The surface this nanobody covered on its target, a plasmid stabilization protein, lay near the N-terminus, where a β-strand ran beside a helical stretch and presented a mixture of hydrophobic and charged side chains. All the structures and outcomes described here came from computation, so they are plausible predictions that no experiment has checked.

The target sequence: MLKYFLHPAAEKELSRIPLKEQGRIIEKLQELCRFSHPLQHQKVIKLGGKEYEEFRLRVGDYRIKFIFRKPSFIFITHVQHRQVGY

The starting nanobody, numbered sequentially along the chain rather than by an antibody scheme: QVQLQESGGGLVQAGGSLRLSCAASGRTSSGGTMGWFRQAPGKEREFVAAIRAVGGRTKYVDSVKGRFTISRDNSKNTVYLEMNSLKPEDTAVYYCGASKNPLKLSSRPEDYDYWGQGTQVTVSS

In silico complex, binder last:
């Protein structure tokens, strides 16, 4: 199935989040990896991008951006708190 | 609450091998760091190996490098310790620990939030 990796920048972002939420995010990434394609997960949307297929996974108030490299690799590029409405 | 149960201990001759398992259950987060510690009679609990949830990174005490391998099966919420080339000084009760921190590879027992009951490993000469 899918396998995920964190870029060093995303790992640093994740480390700054409260531990409870870090654990929740990792569990959801593991859940995502049980599928064969990112869009099979209901909380994943495809983003627009020219160089790579970019995607976003929603976990509570956090957004996890990643690149999908076929057939099975997910590279996590950002872990960001959503902007509370404006 | 996380419950940890070690298994796979036993009596083995020097040079032999054992595989320990640590199964996590209950309201277990598979997103944390897992570690193995050991305690010989009259000694403090010492670090053996750890594996974090992210990226499969591992850490070993120098005395077991090249002989022990920690691995993780997230589908079973289980961590393994493959112990090869066992020596009498490896004799101890082996404890599994779990941390809520998914990114920190820690050799300090105080960084682990949950502990198993231990499994005895005895290496005879």
């Amino acid at each position: 199935m899918l396998k995920y990796f964190l870029h060093p920048a995303a790992e640093k972002e994740l480390s700054r989040i409260p531990l409870k939420e870090q654990g929740r995010i990792i569990e959801k990434l593991q859940e995502l990896c049980r599928f064969s394609h990112p869009l099979q997960h209901q909380k994943v949307i495809k983003l627009g991008g020219k160089e790579y297929e970019e995607f976003r996974l929603r976990v509570g108030d956090y957004r996890i951006k990643f690149i999908f490299r076929k057939p099975s690799f997910i590279f996590i590029t950002h872990v960001q708190h959503r902007q509370v409405g404006y | 609450q996380v419950q940890l149960q070690e298994s796979g201990g036993g009596l083995v001759q020097a040079g032999g091998s054992l595989r320990l398992s640590c199964a996590a259950s209950g309201r277990t987060s598979s997103g944390g760091t897992m570690g193995w510690f050991r305690q010989a009679p009259g000694k403090e609990r010492e670090f053996v190996a750890a594996i974090r949830a992210v990226g499969g990174r591992t850490k070993y005490v120098d005395s077991v490098k090249g002989r022990f391998t920690i691995s993780r099966d997230n589908s079973k919420n289980t961590v393994y310790l493959e112990m090869n080339s066992l020596k009498p000084e490896d004799t101890a009760v082996y404890y599994c620990g779990a941390s809520k921190n998914p990114l920190k590879l820690s050799s300090r027992p105080e960084d682990y939030d949950y502990w198993g009951q231990g499994t005895q490993v005895t290496v005879s000469s």

At the outset, Ser30 in the binder's CDR1 hydrogen-bonded to the target's Gln30. In CDR2, Arg52 formed a salt bridge with target Glu11, and Val54 lay against target Leu6 and Ile26. CDR3 covered the helical part of the site with Asn101, Pro102 and Leu103. Each mutant was built from, and compared with, the best design up to that point, the incumbent.

With Pro102→Tyr, the predicted affinity for the target stayed about where it was. The CDR3 proline had rested on the target's Gln22 and Ile26, and the larger tyrosine kept both while also reaching Gly23. Elsewhere, binder Asn101 lost target Leu19 and binder Leu103 lost target Glu11, so gains and losses may have cancelled. The proline stayed.

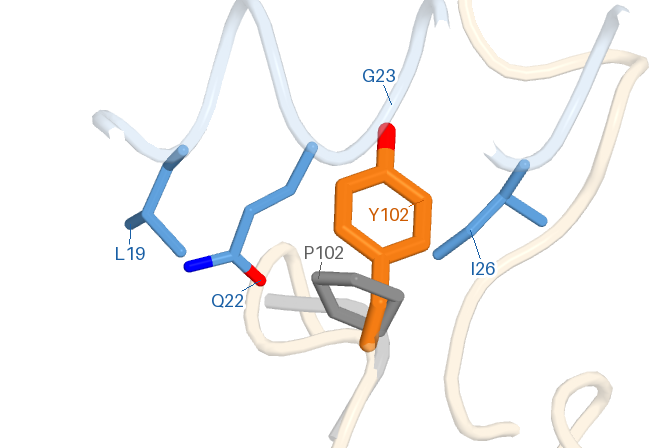
Pro102→Tyr beside target Leu19, Gln22, Gly23 and Ile26, with the old side chain gray, the new one orange and the target's residues blue, as in all the close-ups. The close-ups each come from a single predicted structure, whose polar contacts are dashed; the discussion ignores those that don't recur across predictions.

Against the target, the Leu103→Gln mutant was predicted to perform worse than the incumbent. This CDR3 leucine had nestled among the target's Glu11, Leu14 and Ser15, and without it the model could not place the binder reliably. Glutamine is similar in size but ends in a polar amide, which was probably a poor partner for Leu14. Leucine was retained.

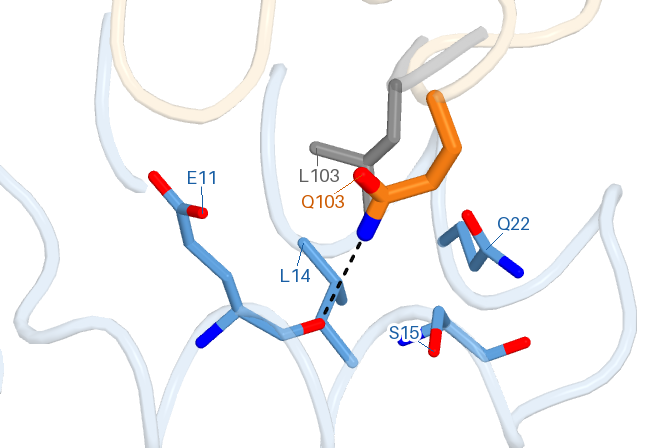
Leu103→Gln with target Glu11, Leu14, Ser15 and Gln22.

What was modelled next was Lys100→Arg/Asp111→Gly, and it appeared to leave binding essentially unaffected. Neither CDR3 position made a lasting contact with the target before or after, which may explain why even removing a charge mattered so little. The pair was not adopted.

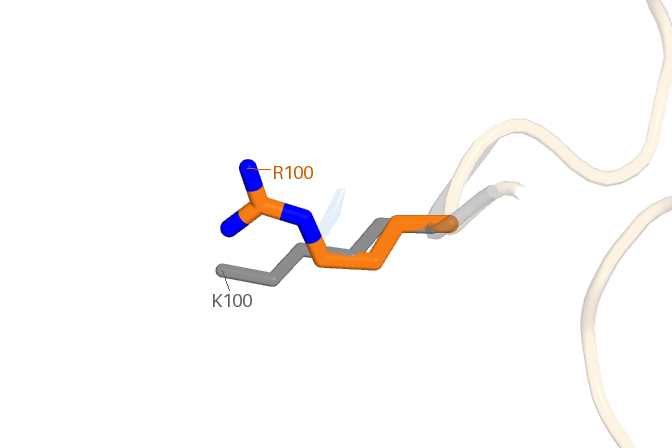
Lys100→Arg, with no target residue near enough to be drawn.

The model indicated that Gly55→Asn strengthened the interface greatly. The CDR2 glycine had made no stable contact, whereas asparagine lay against Phe5 and Leu6 on the target's strand and hydrogen-bonded to the backbone of Leu6. A short amide is well suited to meeting the free backbone groups along a strand, and that anchor probably outweighed the loss of binder Leu103's contact with target Glu11. This mutant became the incumbent.

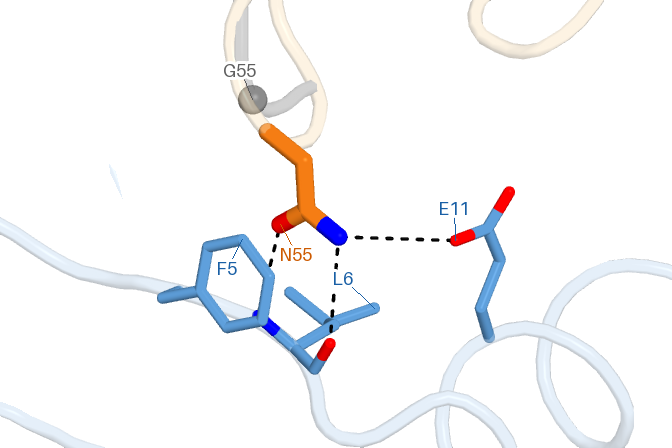
Gly55→Asn with target Phe5, Leu6 and Glu11.

The Gly31→Met/Arg52→Lys mutant showed far poorer predicted binding, and its placement on the target was uncertain. Gly31, in CDR1, had only skimmed the target's Ile26, Glu27 and Gln30, perhaps leaving too little room for methionine. Lysine kept the charge of Arg52 but lacked the forked guanidinium group that pairs so well with a carboxylate like that of target Glu11. Either could have been responsible, and neither was kept.

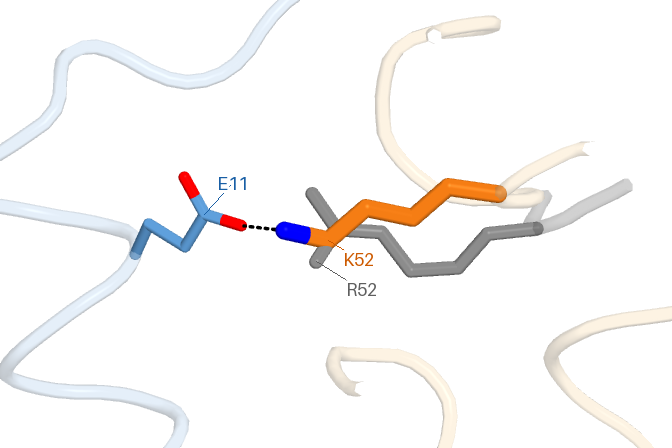
Arg52→Lys with target Glu11.

With Ser30→Gly/Asn101→Ile/Leu103→Phe, the computed affinity fell sharply, and no dependable binding arrangement emerged. Ser30 had bonded to the target's Gln30 through both backbone and side chain, and glycine removed the hydroxyl. In CDR3, isoleucine replaced a polar residue lying on target Leu19, while phenylalanine put a rigid ring where leucine had fitted against target Leu14 and Ser15. The damage could not be assigned among them, and the incumbent stood.

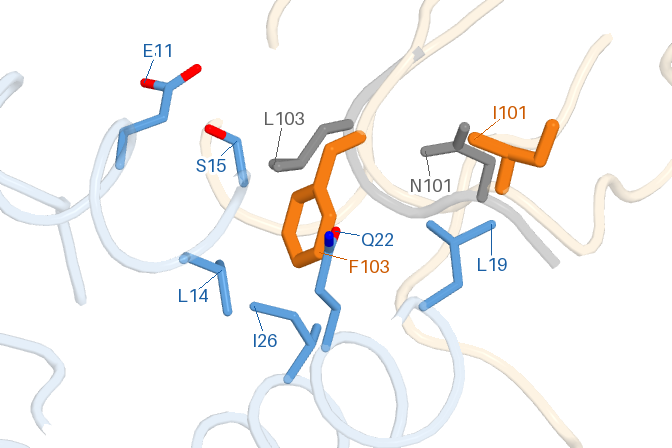
Leu103→Phe and Asn101→Ile, laid onto the earlier design's pose, with target Glu11, Leu14, Ser15, Leu19, Gln22 and Ile26.

The Val54→Phe mutant was expected to perform far worse against the target than the incumbent. The CDR2 valine had bridged Leu6 on the target's strand and Ile26 on its helix, and the mutant could not be docked with any certainty. Since phenylalanine is hydrophobic too, the likely problem was size: a spot that suited valine seemed too tight for a ring. Valine stayed.

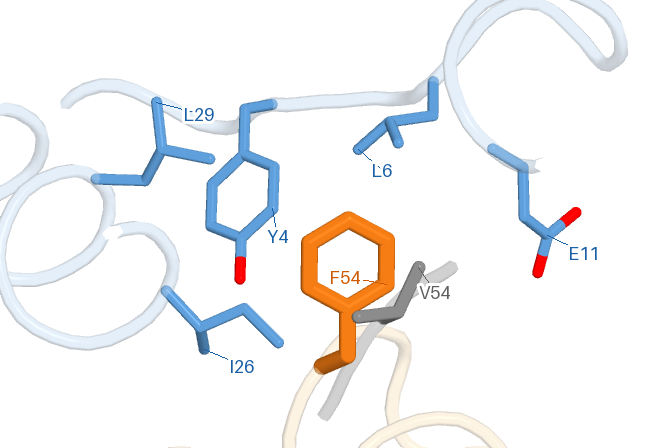
Val54→Phe with target Tyr4, Leu6, Glu11, Ile26 and Leu29.

Modelled in this case was Thr28→Arg/Gly31→Ile/Val54→Met, and it appeared to impair binding severely, leaving the complex ill defined. Thr28, in CDR1, had only brushed the target's Glu27, and any attraction between that acid and arginine did not rescue the mutant. Isoleucine added bulk beside the target's helix, and methionine lengthened the side chain between target Leu6 and Ile26. Crowding at position 54 would agree with the phenylalanine result, though it was not isolated here. All were discarded.

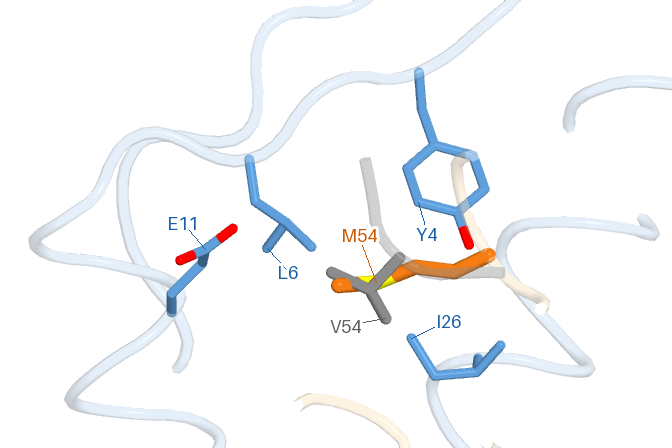
Val54→Met with target Tyr4, Leu6, Glu11 and Ile26.

According to the model, Lys100→Arg on its own left the interface about as strong as before. The lysine had no persistent contact, and arginine merely grazed the target's Leu19. As in the earlier double mutant, exchanging one long, basic side chain for another made little difference here, and lysine was retained.

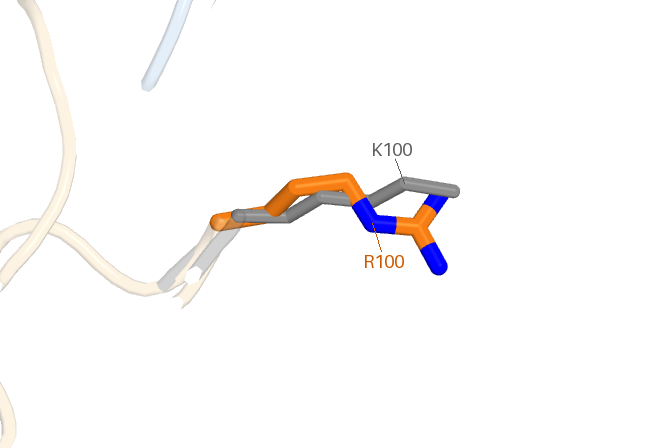
Lys100→Arg alone, with no target residue close enough to appear.

The Gly31→Thr/Ala53→Pro/Asp111→Gly mutant showed better predicted binding. Threonine settled against the target's Ile26 and Glu27, which glycine had only skimmed, its methyl and hydroxyl suiting that half-greasy, half-polar patch. In CDR2, Ala53 had lightly touched target Tyr4, Ile26 and Gln30, whereas proline sat firmly on Ile26 and may also have stiffened the loop. Position 111 still made no steady contact. The gain plausibly came from the closer fit around Ile26, but no substitution could be credited alone. All three passed into the new incumbent.

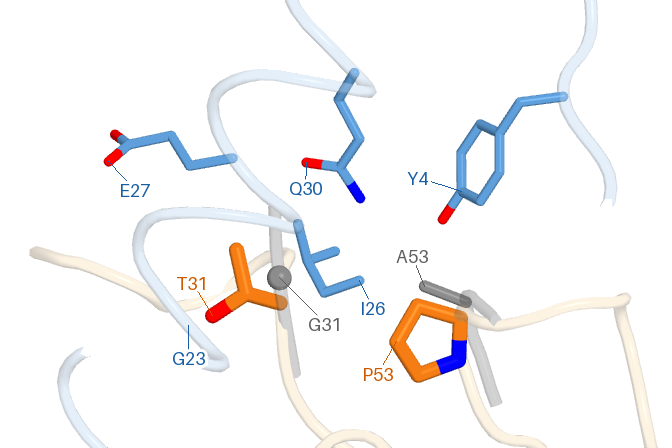
Gly31→Thr and Ala53→Pro with target Tyr4, Gly23, Ile26, Glu27 and Gln30.

With Thr31→Asn/Asn101→Thr, the predicted affinity dropped steeply, and the binder no longer had a well-defined position. Asparagine gave up the methyl group of the threonine that had lain against target Ile26 and Glu27. Threonine at 101 introduced a β-branched side chain beside target Leu19, as isoleucine had done earlier, though again in company with another change. The incumbent was kept.

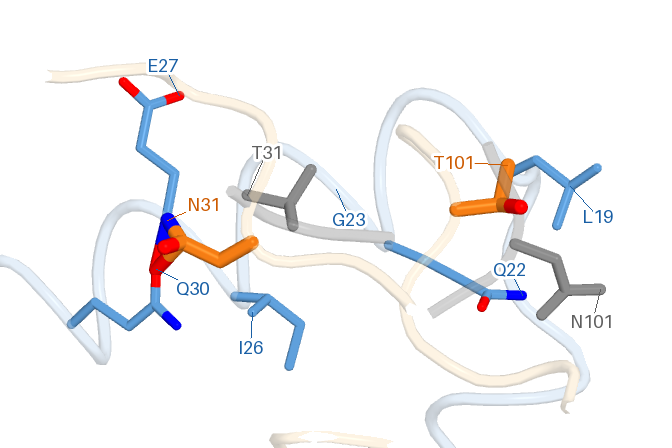
Thr31→Asn and Asn101→Thr with target Leu19, Gln22, Gly23, Ile26, Glu27 and Gln30.

Against the target, the Pro53→Leu/Asn55→Ser/Leu103→Gln mutant was computed to perform far worse than the incumbent, and it yielded no trustworthy complex. Leucine replaced the compact ring on target Ile26, and serine shortened the side chain that had reached the target's strand. Leu103, by now touching target Glu11 again as well as Leu14 and Ser15, received a substitution already unfavorable on its own. That probably contributed, and the mutant was dropped.

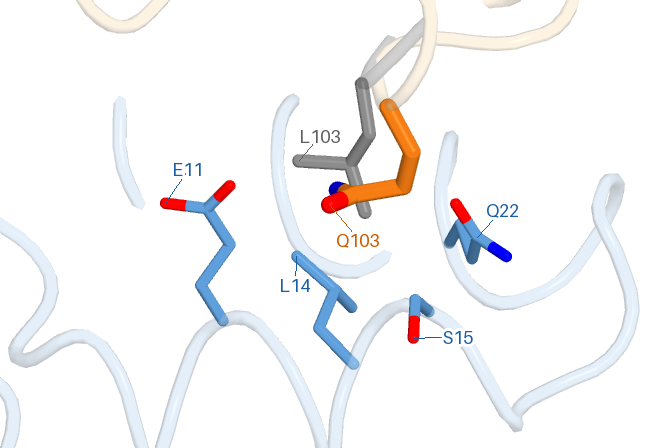
Leu103→Gln, laid onto the earlier design's pose, with target Glu11, Leu14, Ser15 and Gln22.

Next to be modelled was Thr31→Ile/Arg57→Ile, which appeared to impair binding greatly and left the docking in doubt. In the incumbent, Arg57 of CDR2 formed a salt bridge with the target's Glu11, something isoleucine cannot do. At position 31, isoleucine kept threonine's branching but was larger and had no hydroxyl to offer near target Glu27. Lost charge, added bulk or both could have mattered, and neither substitution was adopted.

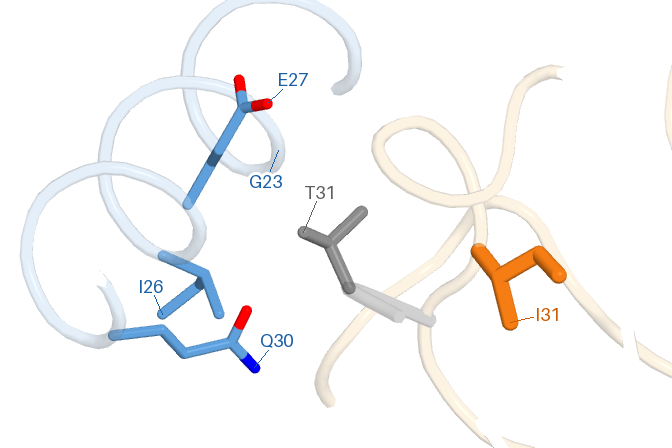
Thr31→Ile, laid onto the earlier design's pose, with target Gly23, Ile26, Glu27 and Gln30.

The model suggested that Ser30→Thr/Asn55→Ser weakened the interface drastically, to the point that the binding mode was unclear. Both changes looked mild, but each fell on a hydrogen-bonding residue. Threonine added a methyl group next to the hydroxyl that engaged the target's Gln30, and serine may have been too short to reach the backbone of target Leu6. The large gain from Asn55 made its loss a natural suspect, though not a proven one. The incumbent remained.

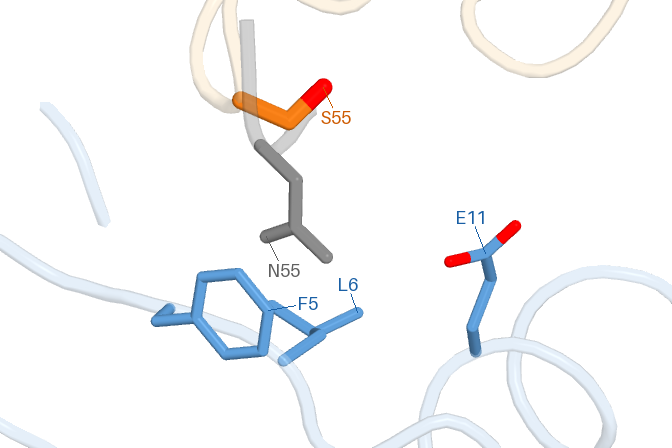
Asn55→Ser, laid onto the earlier design's pose, with target Phe5, Leu6 and Glu11.

The Thr31→Ile/Pro53→Ser/Asn55→Gly mutant showed much poorer predicted binding and could not be positioned convincingly. Returning to glycine undid the substitution that had gained the target's Phe5 and Leu6, which probably accounted for part of the fall. The other changes altered both Thr31 and Pro53 where they met target Ile26, making one larger and the other polar and more flexible. None was carried forward.

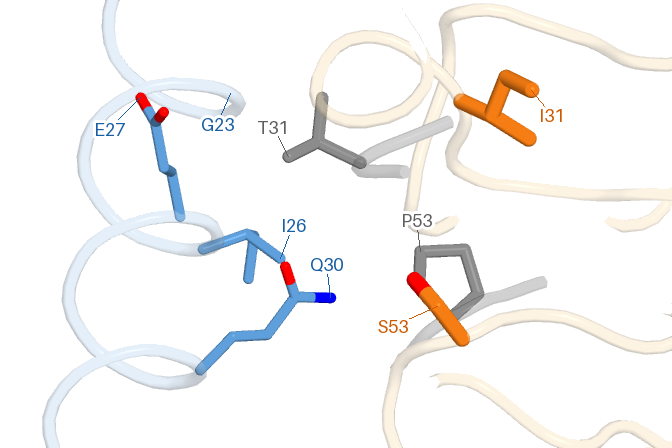
Pro53→Ser and Thr31→Ile with target Gly23, Ile26, Glu27 and Gln30.

With Gly56→Asp/Asn101→Ser, the predicted affinity rose. Gly56, in CDR2, had made no regular contact, but aspartate formed a salt bridge with Lys3 on the target's strand. Serine only brushed target Leu19, against which asparagine had lain more fully. The new charge pair was the more obvious source of the gain, although the substitutions were not tested apart. Both were carried forward.

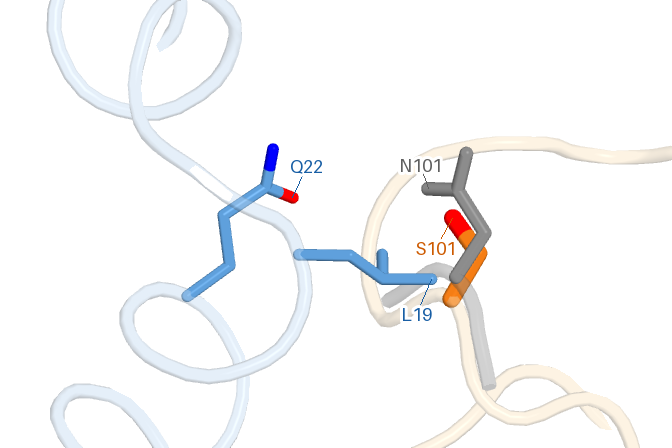
Asn101→Ser with target Leu19 and Gln22.

That mutant was the best design of the run, differing from the start by Gly31→Thr/Ala53→Pro/Gly55→Asn/Gly56→Asp/Asn101→Ser/Asp111→Gly. It was predicted to bind far better than the starting nanobody, although confidence in its modelled interface was only moderate. In this complex, the backbone of binder Pro53 also hydrogen-bonded to target Tyr4, and binder Lys100 lay against target Leu19.

The final sequence: QVQLQESGGGLVQAGGSLRLSCAASGRTSSTGTMGWFRQAPGKEREFVAAIRPVNDRTKYVDSVKGRFTISRDNSKNTVYLEMNSLKPEDTAVYYCGASKSPLKLSSRPEGYDYWGQGTQVTVSS

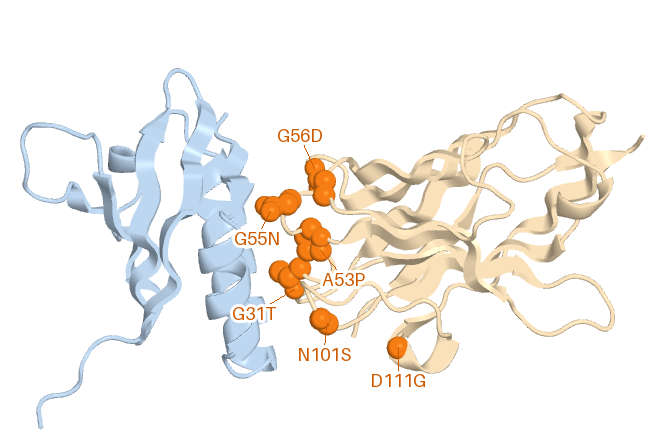
The whole final complex, with the target pale blue, the binder pale orange and the side chains that differ from the start as orange spheres.

Taken together, the predictions favored a binder whose CDR2 gripped the target's strand. The clearest preference was for asparagine at 55, bonded to the backbone of target Leu6, next to a compact hydrophobic valine at 54. Around these, the best design matched charges, with Asp56 facing target Lys3, and Arg52 and Arg57 facing target Glu11. On the helices, the predictions favored modest side chains, Thr31 and Pro53, against target Ile26, a serine at 30 for target Gln30, and leucine at 103 against target Leu14 and Ser15. Binder positions 100, 102 and 111 tolerated the changes tried, and 101 accepted the small, polar asparagine or serine.

The clearest things to avoid, on these predictions, were an aromatic ring at 54, a polar amide at 103 and giving up Asn55. Larger side chains than threonine at 31, β-branching at 101, and replacement of Ser30 or either Glu11-facing arginine also accompanied weaker predicted binding, but only in combined mutants, so those cautions were less certain.